# Editing a minibinder against a stress-response A/B barrel protein

The binder covers a helix and neighboring loops on a stress-response A/B barrel domain-containing protein from Leotiomycetes incertae sedis. This surface offers both nonpolar side chains and exposed backbone.

Target sequence: MPKVIHIVHFKFFSTAKEDSIRNVCLRFISLKDACKHPISKQPYIVSVVGGKDNSPEGLQNGYSHSFILEFSSTDDRDYYIKHDPDHMAFGGYLTGIVENNVMVMDFTPGVF

Starting binder, 91 residues: GLSKDEIEDRFREIARTRWDQFIKEVRDNNLSEDELKKLMQRIQSDAAEAMIALVEANKDDDDDEEGEELKELAKEYAKNLGSLIARFLGL

Co-folded model of the target and the binder:
Amino acid sequence: MPKVIHIVHFKFFSTAKEDSIRNVCLRFISLKDACKHPISKQPYIVSVVGGKDNSPEGLQNGYSHSFILEFSSTDDRDYYIKHDPDHMAFGGYLTGIVENNVMVMDFTPGVF
Amino acid sequence: GLSKDEIEDRFREIARTRWDQFIKEVRDNNLSEDELKKLMQRIQSDAAEAMIALVEANKDDDDDEEGEELKELAKEYAKNLGSLIARFLGL
Repeated sequence: MPKVIHIVHFKFFSTAKEDSIRNVCLRFISLKDACKHPISKQPYIVSVVGGKDNSPEGLQNGYSHSFILEFSSTDDRDYYIKHDPDHMAFGGYLTGIVENNVMVMDFTPGVF
Repeated sequence: GLSKDEIEDRFREIARTRWDQFIKEVRDNNLSEDELKKLMQRIQSDAAEAMIALVEANKDDDDDEEGEELKELAKEYAKNLGSLIARFLGL
């Protein structure tokens, strides 16, 4: 089964409070444990890591935070995106805090 | 009256409530792509109206310039809500 790496980059509004930014980040990390497969009822996200950018190169294009999720299959990634209720609920915590320009990139390792 | 920060916090609360409404509608119905686009537009419009009403309830005539600024900000918050919904729907 080909892995999928799902990468999300956020820009936060300048008016967003640091506690709100931290809450979004912690909620995103919590999806590792919260998201359950609809049949097995078990966690299906292999890993969630994320953090605040600290690159010195200045090539971030205004993005400040990144999150990387690993899925065991495209089916699991598709379920996460389209159907997972914890993922859907998480989106509500972005409103008014995360700027419109969320950047997302998915790939299977080794596929060029 | 409410400060600008408190009004913006209320905008975020309105947006989250409308997001939850969106989730419920999608879950409770088997919506076509056209119906999803219409739902998104209705949610965005309803959010903007609720936020503007909040501004009108909390700013008086002496705050006309600030009130108009906040109404424009309300439209930006509602647009952000709609944009995030569209991303979740792939629209």

All structures and binding effects here are computed, and none is measured. Each mutant is compared with the parent, the best design so far, and its edits are discarded unless stated otherwise. Residues belong to the binder unless marked as the target's.

## Asp9 to Ser, Arg12 to Ser, Phe22 to Met

Problem: Where does this mutant stand relative to the parent?

Solution: Behind it in predicted binding. On helix 1, Asp9 loses its salt bridge to target Lys17, and Arg12 its hydrogen bond to the backbone of target Gly96. Serine seems too short for either job, and new packing of Met22 against target Met88 does not compensate.

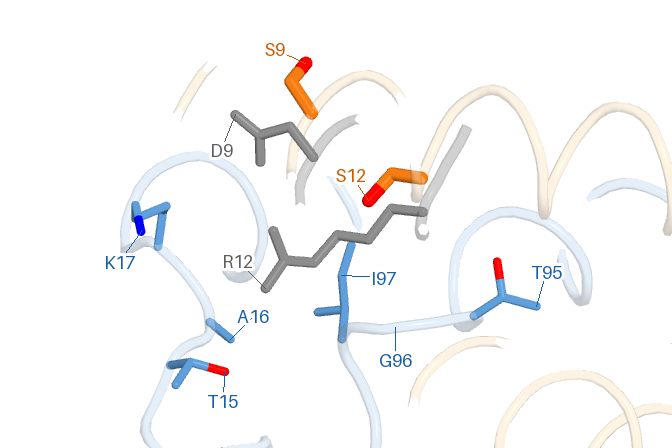
Arg12 to Ser and Asp9 to Ser near target Lys17 and Gly96, with old side chains gray, new ones orange and target residues blue. Throughout, dashed lines are the polar contacts of just the one model drawn; the text goes by what most predictions agree on, which may be fewer bonds.

## Ala15 to Val, Ile23 to Lys, Leu81 to Glu

Problem: Are these edits deleterious to binding?

Solution: Yes, severely so in the prediction. No reliable bound arrangement emerges. Ile23 lay against target Met88 and Leu81 grazed target Thr95, so charges may suit these spots poorly.

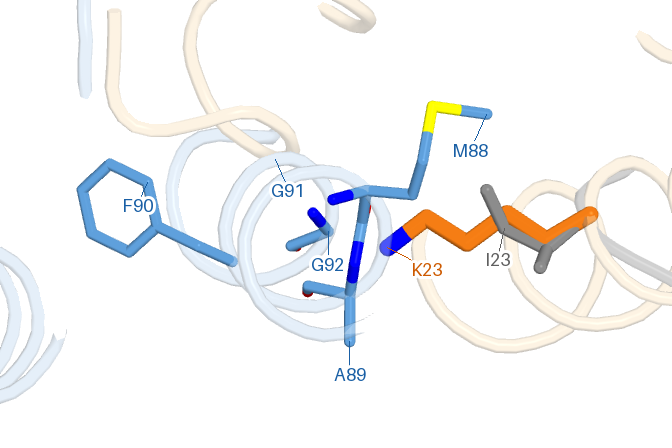
Ile23 to Lys near target Met88, overlaid on the parent's pose.

## Tyr77 to Gln, Leu81 to Gln, Ser83 to Val

Problem: My budget covers only mutants that improve binding. Does this one qualify?

Solution: It doesn't; predicted binding falls sharply. In the parent's helix 3, Tyr77 covers target Gly96 and Ser83 meets target Asn100. Losing a ring over glycine's exposed backbone may hurt, but the mutant's placement is too uncertain to tell.

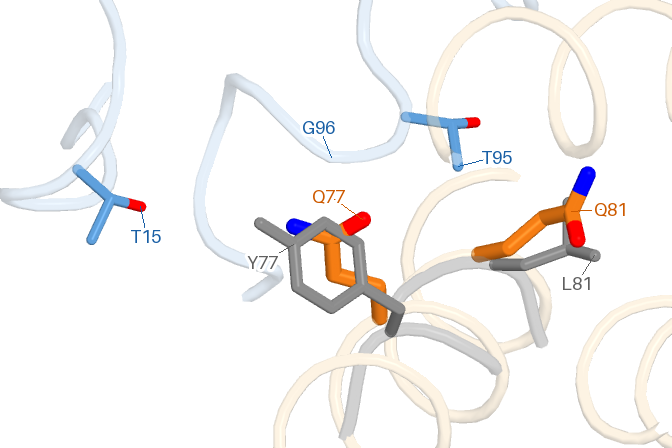
Tyr77 to Gln and Leu81 to Gln near target Thr95 and Gly96.

## Arg12 to His, Asn80 to Asp, Arg87 to Lys

Problem: How does this mutant compare with the parent?

Solution: It is predicted to be far behind, with no dependable pose. Asn80, on helix 3, hydrogen-bonded to target Asn100 and the backbone of target Gly96 and Val98. Aspartate's side chain cannot donate hydrogen bonds, a plausible cost, although both arginines also bonded to target backbone.

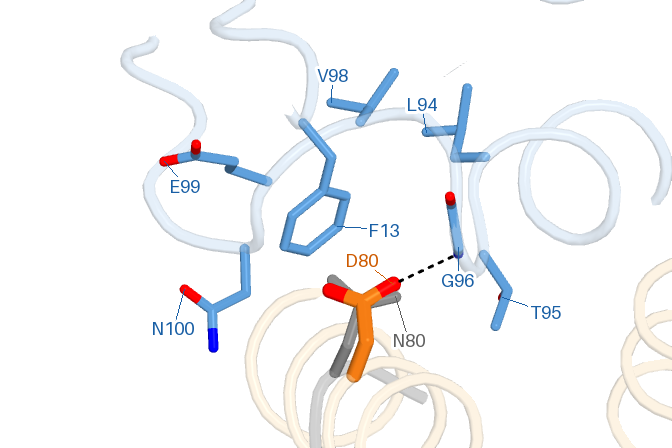
Asn80 to Asp near target Gly96, Val98 and Asn100.

## Glu8 to Asp, Arg12 to Trp, Arg16 to Glu

Problem: Do these edits harm binding?

Solution: Yes, the expected harm is large, and the complex is uncertain. Arg12 and Arg16 rested on target Gly96 and Tyr93, respectively. A bulky ring and an acid may be poor substitutes for these long, flexible donors.

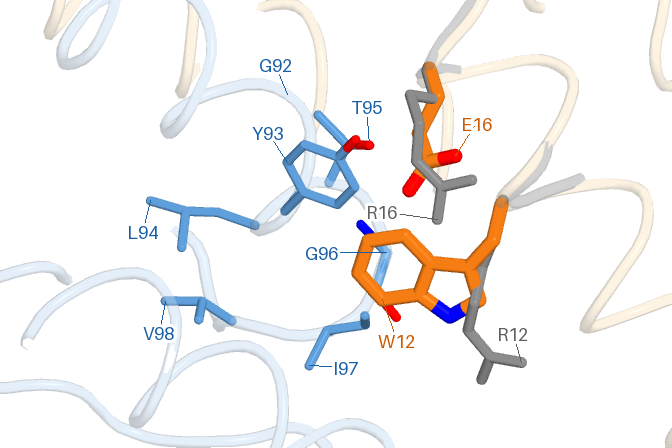
Arg12 to Trp and Arg16 to Glu near target Tyr93 and Gly96, overlaid on the parent's pose.

## Arg16 to Lys, Ile23 to Tyr, Phe88 to Lys

Problem: Does this mutant qualify as an improvement?

Solution: It doesn't; modelled binding goes down. Phe88, on helix 3, nestled against target His87, Met88 and Gly91, of which lysine keeps only Met88. Tyr23 adds target Pro85 and Lys16 adds target Gly92, but these gains apparently cannot offset trading a ring for a charge.

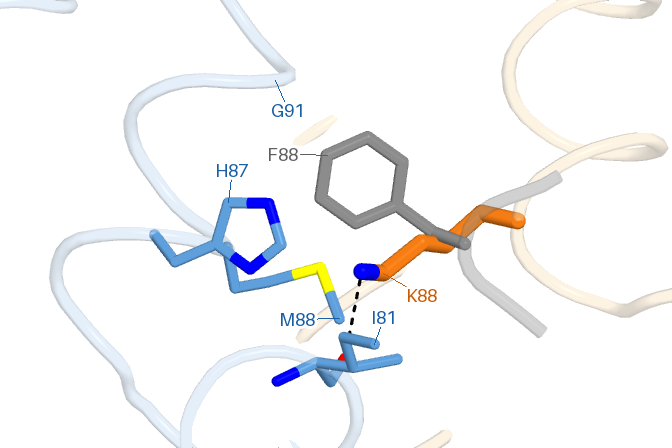
Phe88 to Lys near target His87, Met88 and Gly91.

## Arg12 to Leu, Lys79 to Leu, Asn80 to Pro

Problem: Where does this mutant stand against the parent?

Solution: Far behind in the prediction, without a trustworthy placement. Leu12 and Pro80 cannot make the side-chain hydrogen bonds of their predecessors, and proline may also distort helix 3.

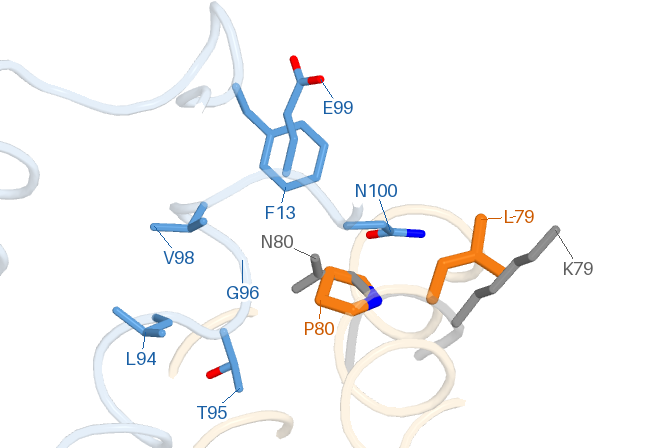
Asn80 to Pro and Lys79 to Leu near target Val98 and Asn100, overlaid on the parent's pose.

## Lys79 to Arg, Leu81 to His, Phe88 to His

Problem: Is this combination deleterious?

Solution: Yes, computed binding is much weaker. His81 gains a hydrogen bond to target Thr95, but the more polar His88 misses target Gly91. Arg12 also leaves target Gly96, and target Lys17 pairs with Asp5 instead of Asp9, suggesting that the binder shifts.

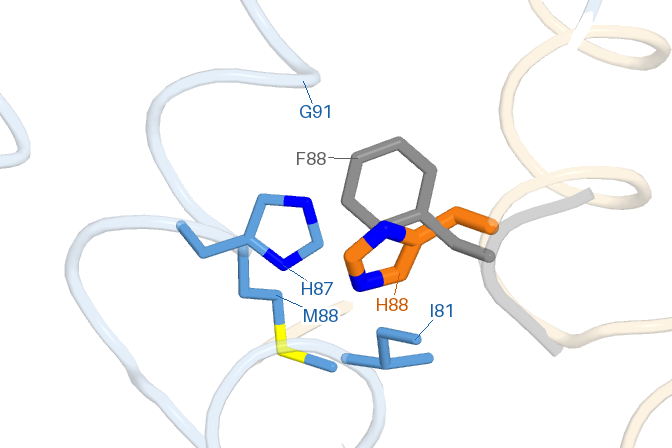
Phe88 to His near target His87, Met88 and Gly91.

## Lys79 to Glu, Arg87 to Lys, Leu91 to Ile

Problem: If only improved binding earns funding, does this mutant qualify?

Solution: It qualifies; predicted binding goes up. On helix 3, Lys87 keeps the hydrogen bond to the backbone of target Asn100 and still lies against target Val102, though without bonding to it. Phe88 now reaches target Leu94. Neither Glu79 nor Ile91 holds a steady contact, so the contacts do not single out a cause. All three edits carry forward in the new parent.

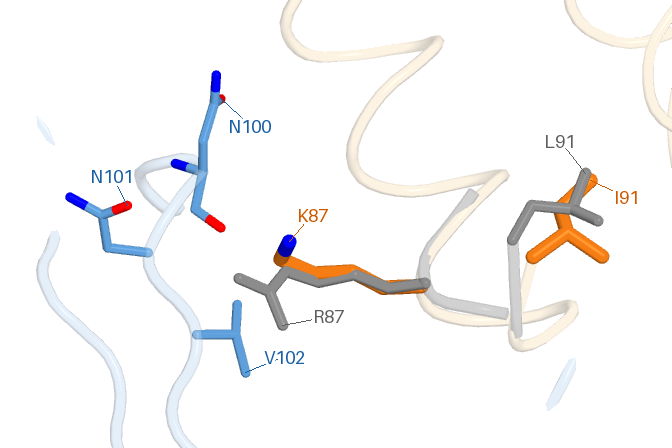
Arg87 to Lys and Leu91 to Ile, shown with target Asn100 and Val102.

## Tyr77 to Phe, Leu81 to Thr, Gly90 to Ala

Problem: Is this mutant ahead of, behind or level with the parent?

Solution: Behind, by prediction. Phe77 still covers target Gly96, Thr81 settles against target Thr95, and Ala90, in the terminal loop, makes no lasting contact. The contacts leave this decline unexplained.

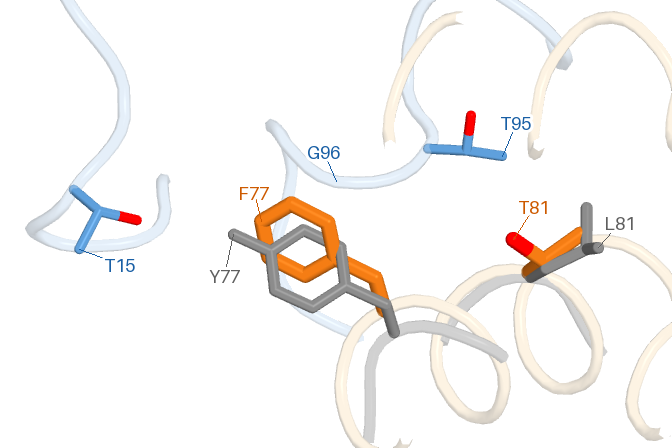
Tyr77 to Phe and Leu81 to Thr near target Thr95 and Gly96.

## Glu8 to Gln, Arg16 to Ile, Phe88 to Leu

Problem: Are these edits detrimental to binding?

Solution: Yes, the predicted loss is large. Leu88 only grazes target Ile81 and His87, Ile16 loses target Tyr93, and Arg12 lets go of target Gly96. Nonpolar character alone seems insufficient at position 88.

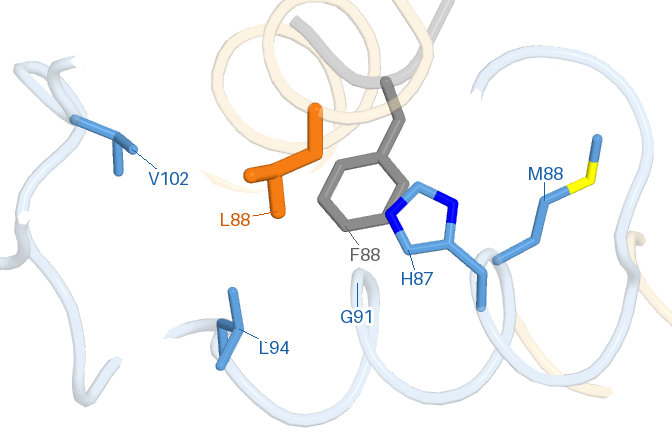
Phe88 to Leu near target His87, Gly91 and Leu94.

## Arg12 to Tyr, Ile23 to Val, Phe88 to Leu

Problem: Does this mutant belong on a shortlist of improvements?

Solution: It doesn't; expected binding drops steeply. Leu88 again fails to fill phenylalanine's place. Tyr12 lies against target Gly96 and Ile97 without arginine's hydrogen bonds. Val23 retains target Met88, making the other two edits likelier causes.

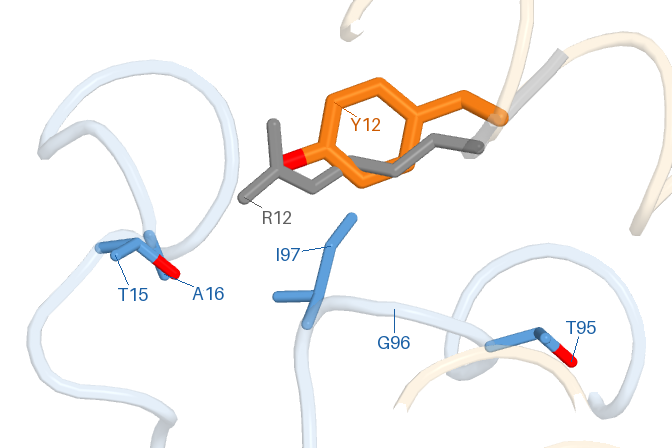
Arg12 to Tyr near target Thr15, Gly96 and Ile97.

## Asn80 to Thr, Leu81 to Glu, Ser83 to Asn

Problem: Where does this mutant rank beside the parent?

Solution: Far behind in computed binding, with no convincing complex. Threonine probably cannot reproduce Asn80's bonds to the target loop, and Glu81 again puts a charge beside target Thr95. Neither effect is isolated.

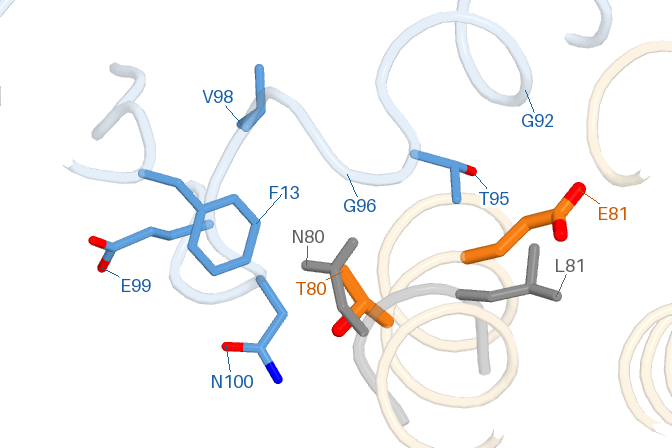
Asn80 to Thr and Leu81 to Glu near target Thr95, Val98 and Asn100.

## Ala15 to Leu, Tyr77 to Ala, Phe88 to Met

Problem: Does binding suffer from these edits?

Solution: Yes, greatly, according to the prediction. Leu15 gains packing against target Thr95, but Ala77 and Arg12 both lose target Gly96. The binder's Met88 keeps target His87 and Gly91 while missing target Met88 and Leu94. Removing two rings probably loosens the fit.

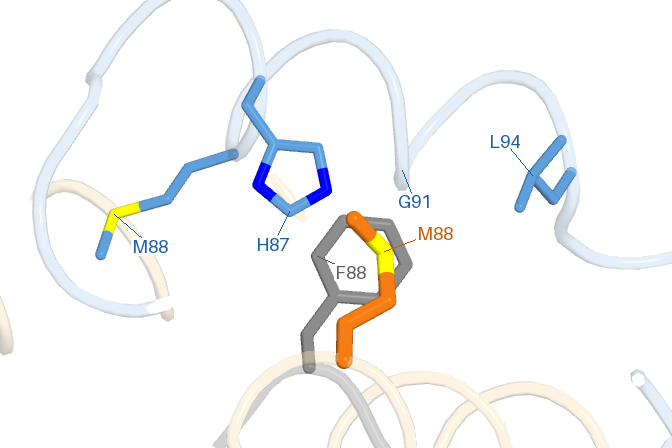
Phe88 to Met near target His87, Met88, Gly91 and Leu94.

## Ile23 to Val, Arg27 to Leu, Ile85 to Met

Problem: On a budget reserved for better binding, does this mutant qualify?

Solution: It qualifies; modelled binding rises. On helix 1, Leu27 meets target Pro85, where arginine had no stable contact. Val23 keeps target Met88, now joined by Val26, while Met85 has no steady target partner. Arg12 adds packing against target Ile97, and Arg16 hydrogen-bonds to target Tyr93. A longer nonpolar face plausibly helps, though no edit can take sole credit. All three enter the new parent.

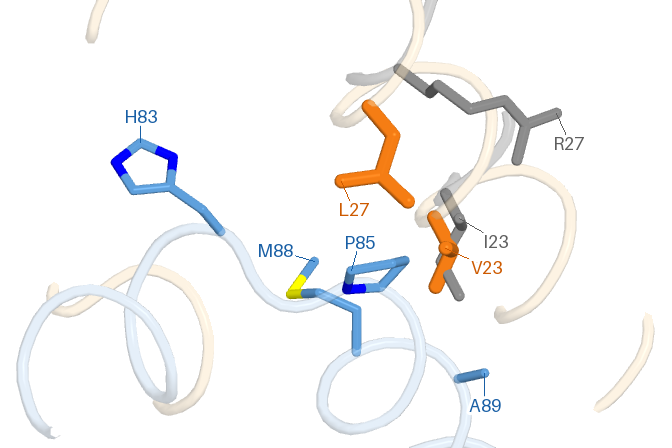
Ile23 to Val and Arg27 to Leu near target Pro85 and Met88.

## Asp5 to Gln, Ala15 to His, Phe88 to Gln

Problem: How does this mutant stand relative to the parent?

Solution: Far behind in predicted binding. Gln88 hydrogen-bonds to the backbone of target Ile81 but gives up target His87, Gly91 and Leu94. Asp9 and Arg12 also release target Lys17 and Gly96. The new bond seems a poor exchange for the ring's packing.

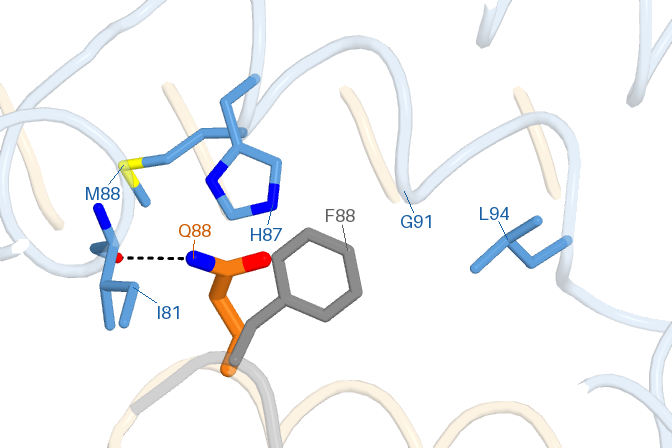
Phe88 to Gln near target Ile81, His87 and Met88.

## Arg12 to Leu, Val23 to Ile, Leu27 to Gln

Problem: Is this set of edits deleterious?

Solution: Yes, binding is expected to weaken. Leu12 preserves packing against target Gly96 and Ile97 but loses the backbone hydrogen bonds. Gln27 only brushes target Pro85, and although Ile23 holds target Met88, Phe22 and Val26 lose it. Both polar and nonpolar losses may contribute.

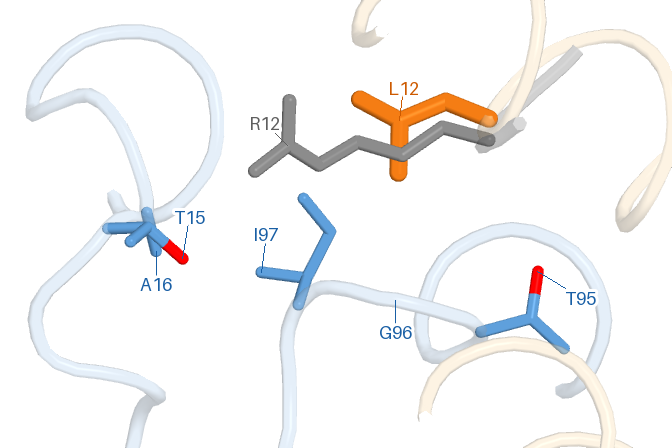
Arg12 to Leu near target Thr15, Gly96 and Ile97.

## What the target wants

The best design combines Ile23 to Val, Arg27 to Leu, Lys79 to Glu, Ile85 to Met, Arg87 to Lys and Leu91 to Ile. It is predicted to bind far better than the start, with a confidently modelled interface.

Final sequence: GLSKDEIEDRFREIARTRWDQFVKEVLDNNLSEDELKKLMQRIQSDAAEAMIALVEANKDDDDDEEGEELKELAKEYAENLGSLMAKFLGI

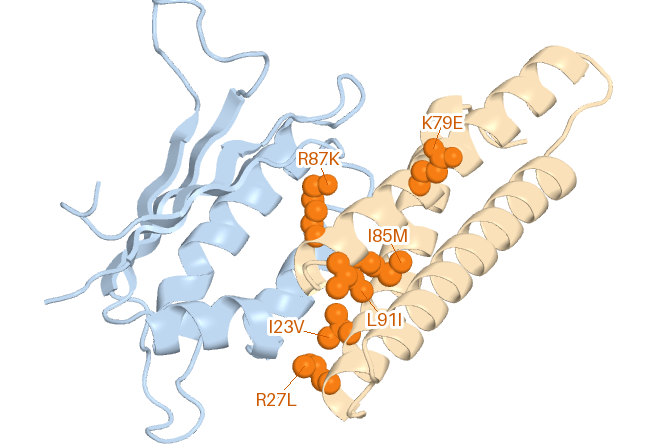
The final complex, with the target pale blue, the binder pale orange and side chains that differ from the start as orange spheres.

Because edits came in groups, preferences at single positions are inferences. Along the target helix, the predictions favor broad nonpolar cover: Phe88 against target His87, Met88, Gly91 and Leu94; Phe22, Val23 and Val26 around target Met88; and Leu27 on target Pro85. Trp19 and Leu84 also pack here but were never varied.

Along the target loops, they favor side chains that donate hydrogen bonds to backbone, namely Arg12, Asn80 and Lys87, with Tyr77 over target Gly96 and an acid at position 9 facing target Lys17. They argue against replacing Arg12, Asn80 or Phe88, and against charges at positions 23 and 81.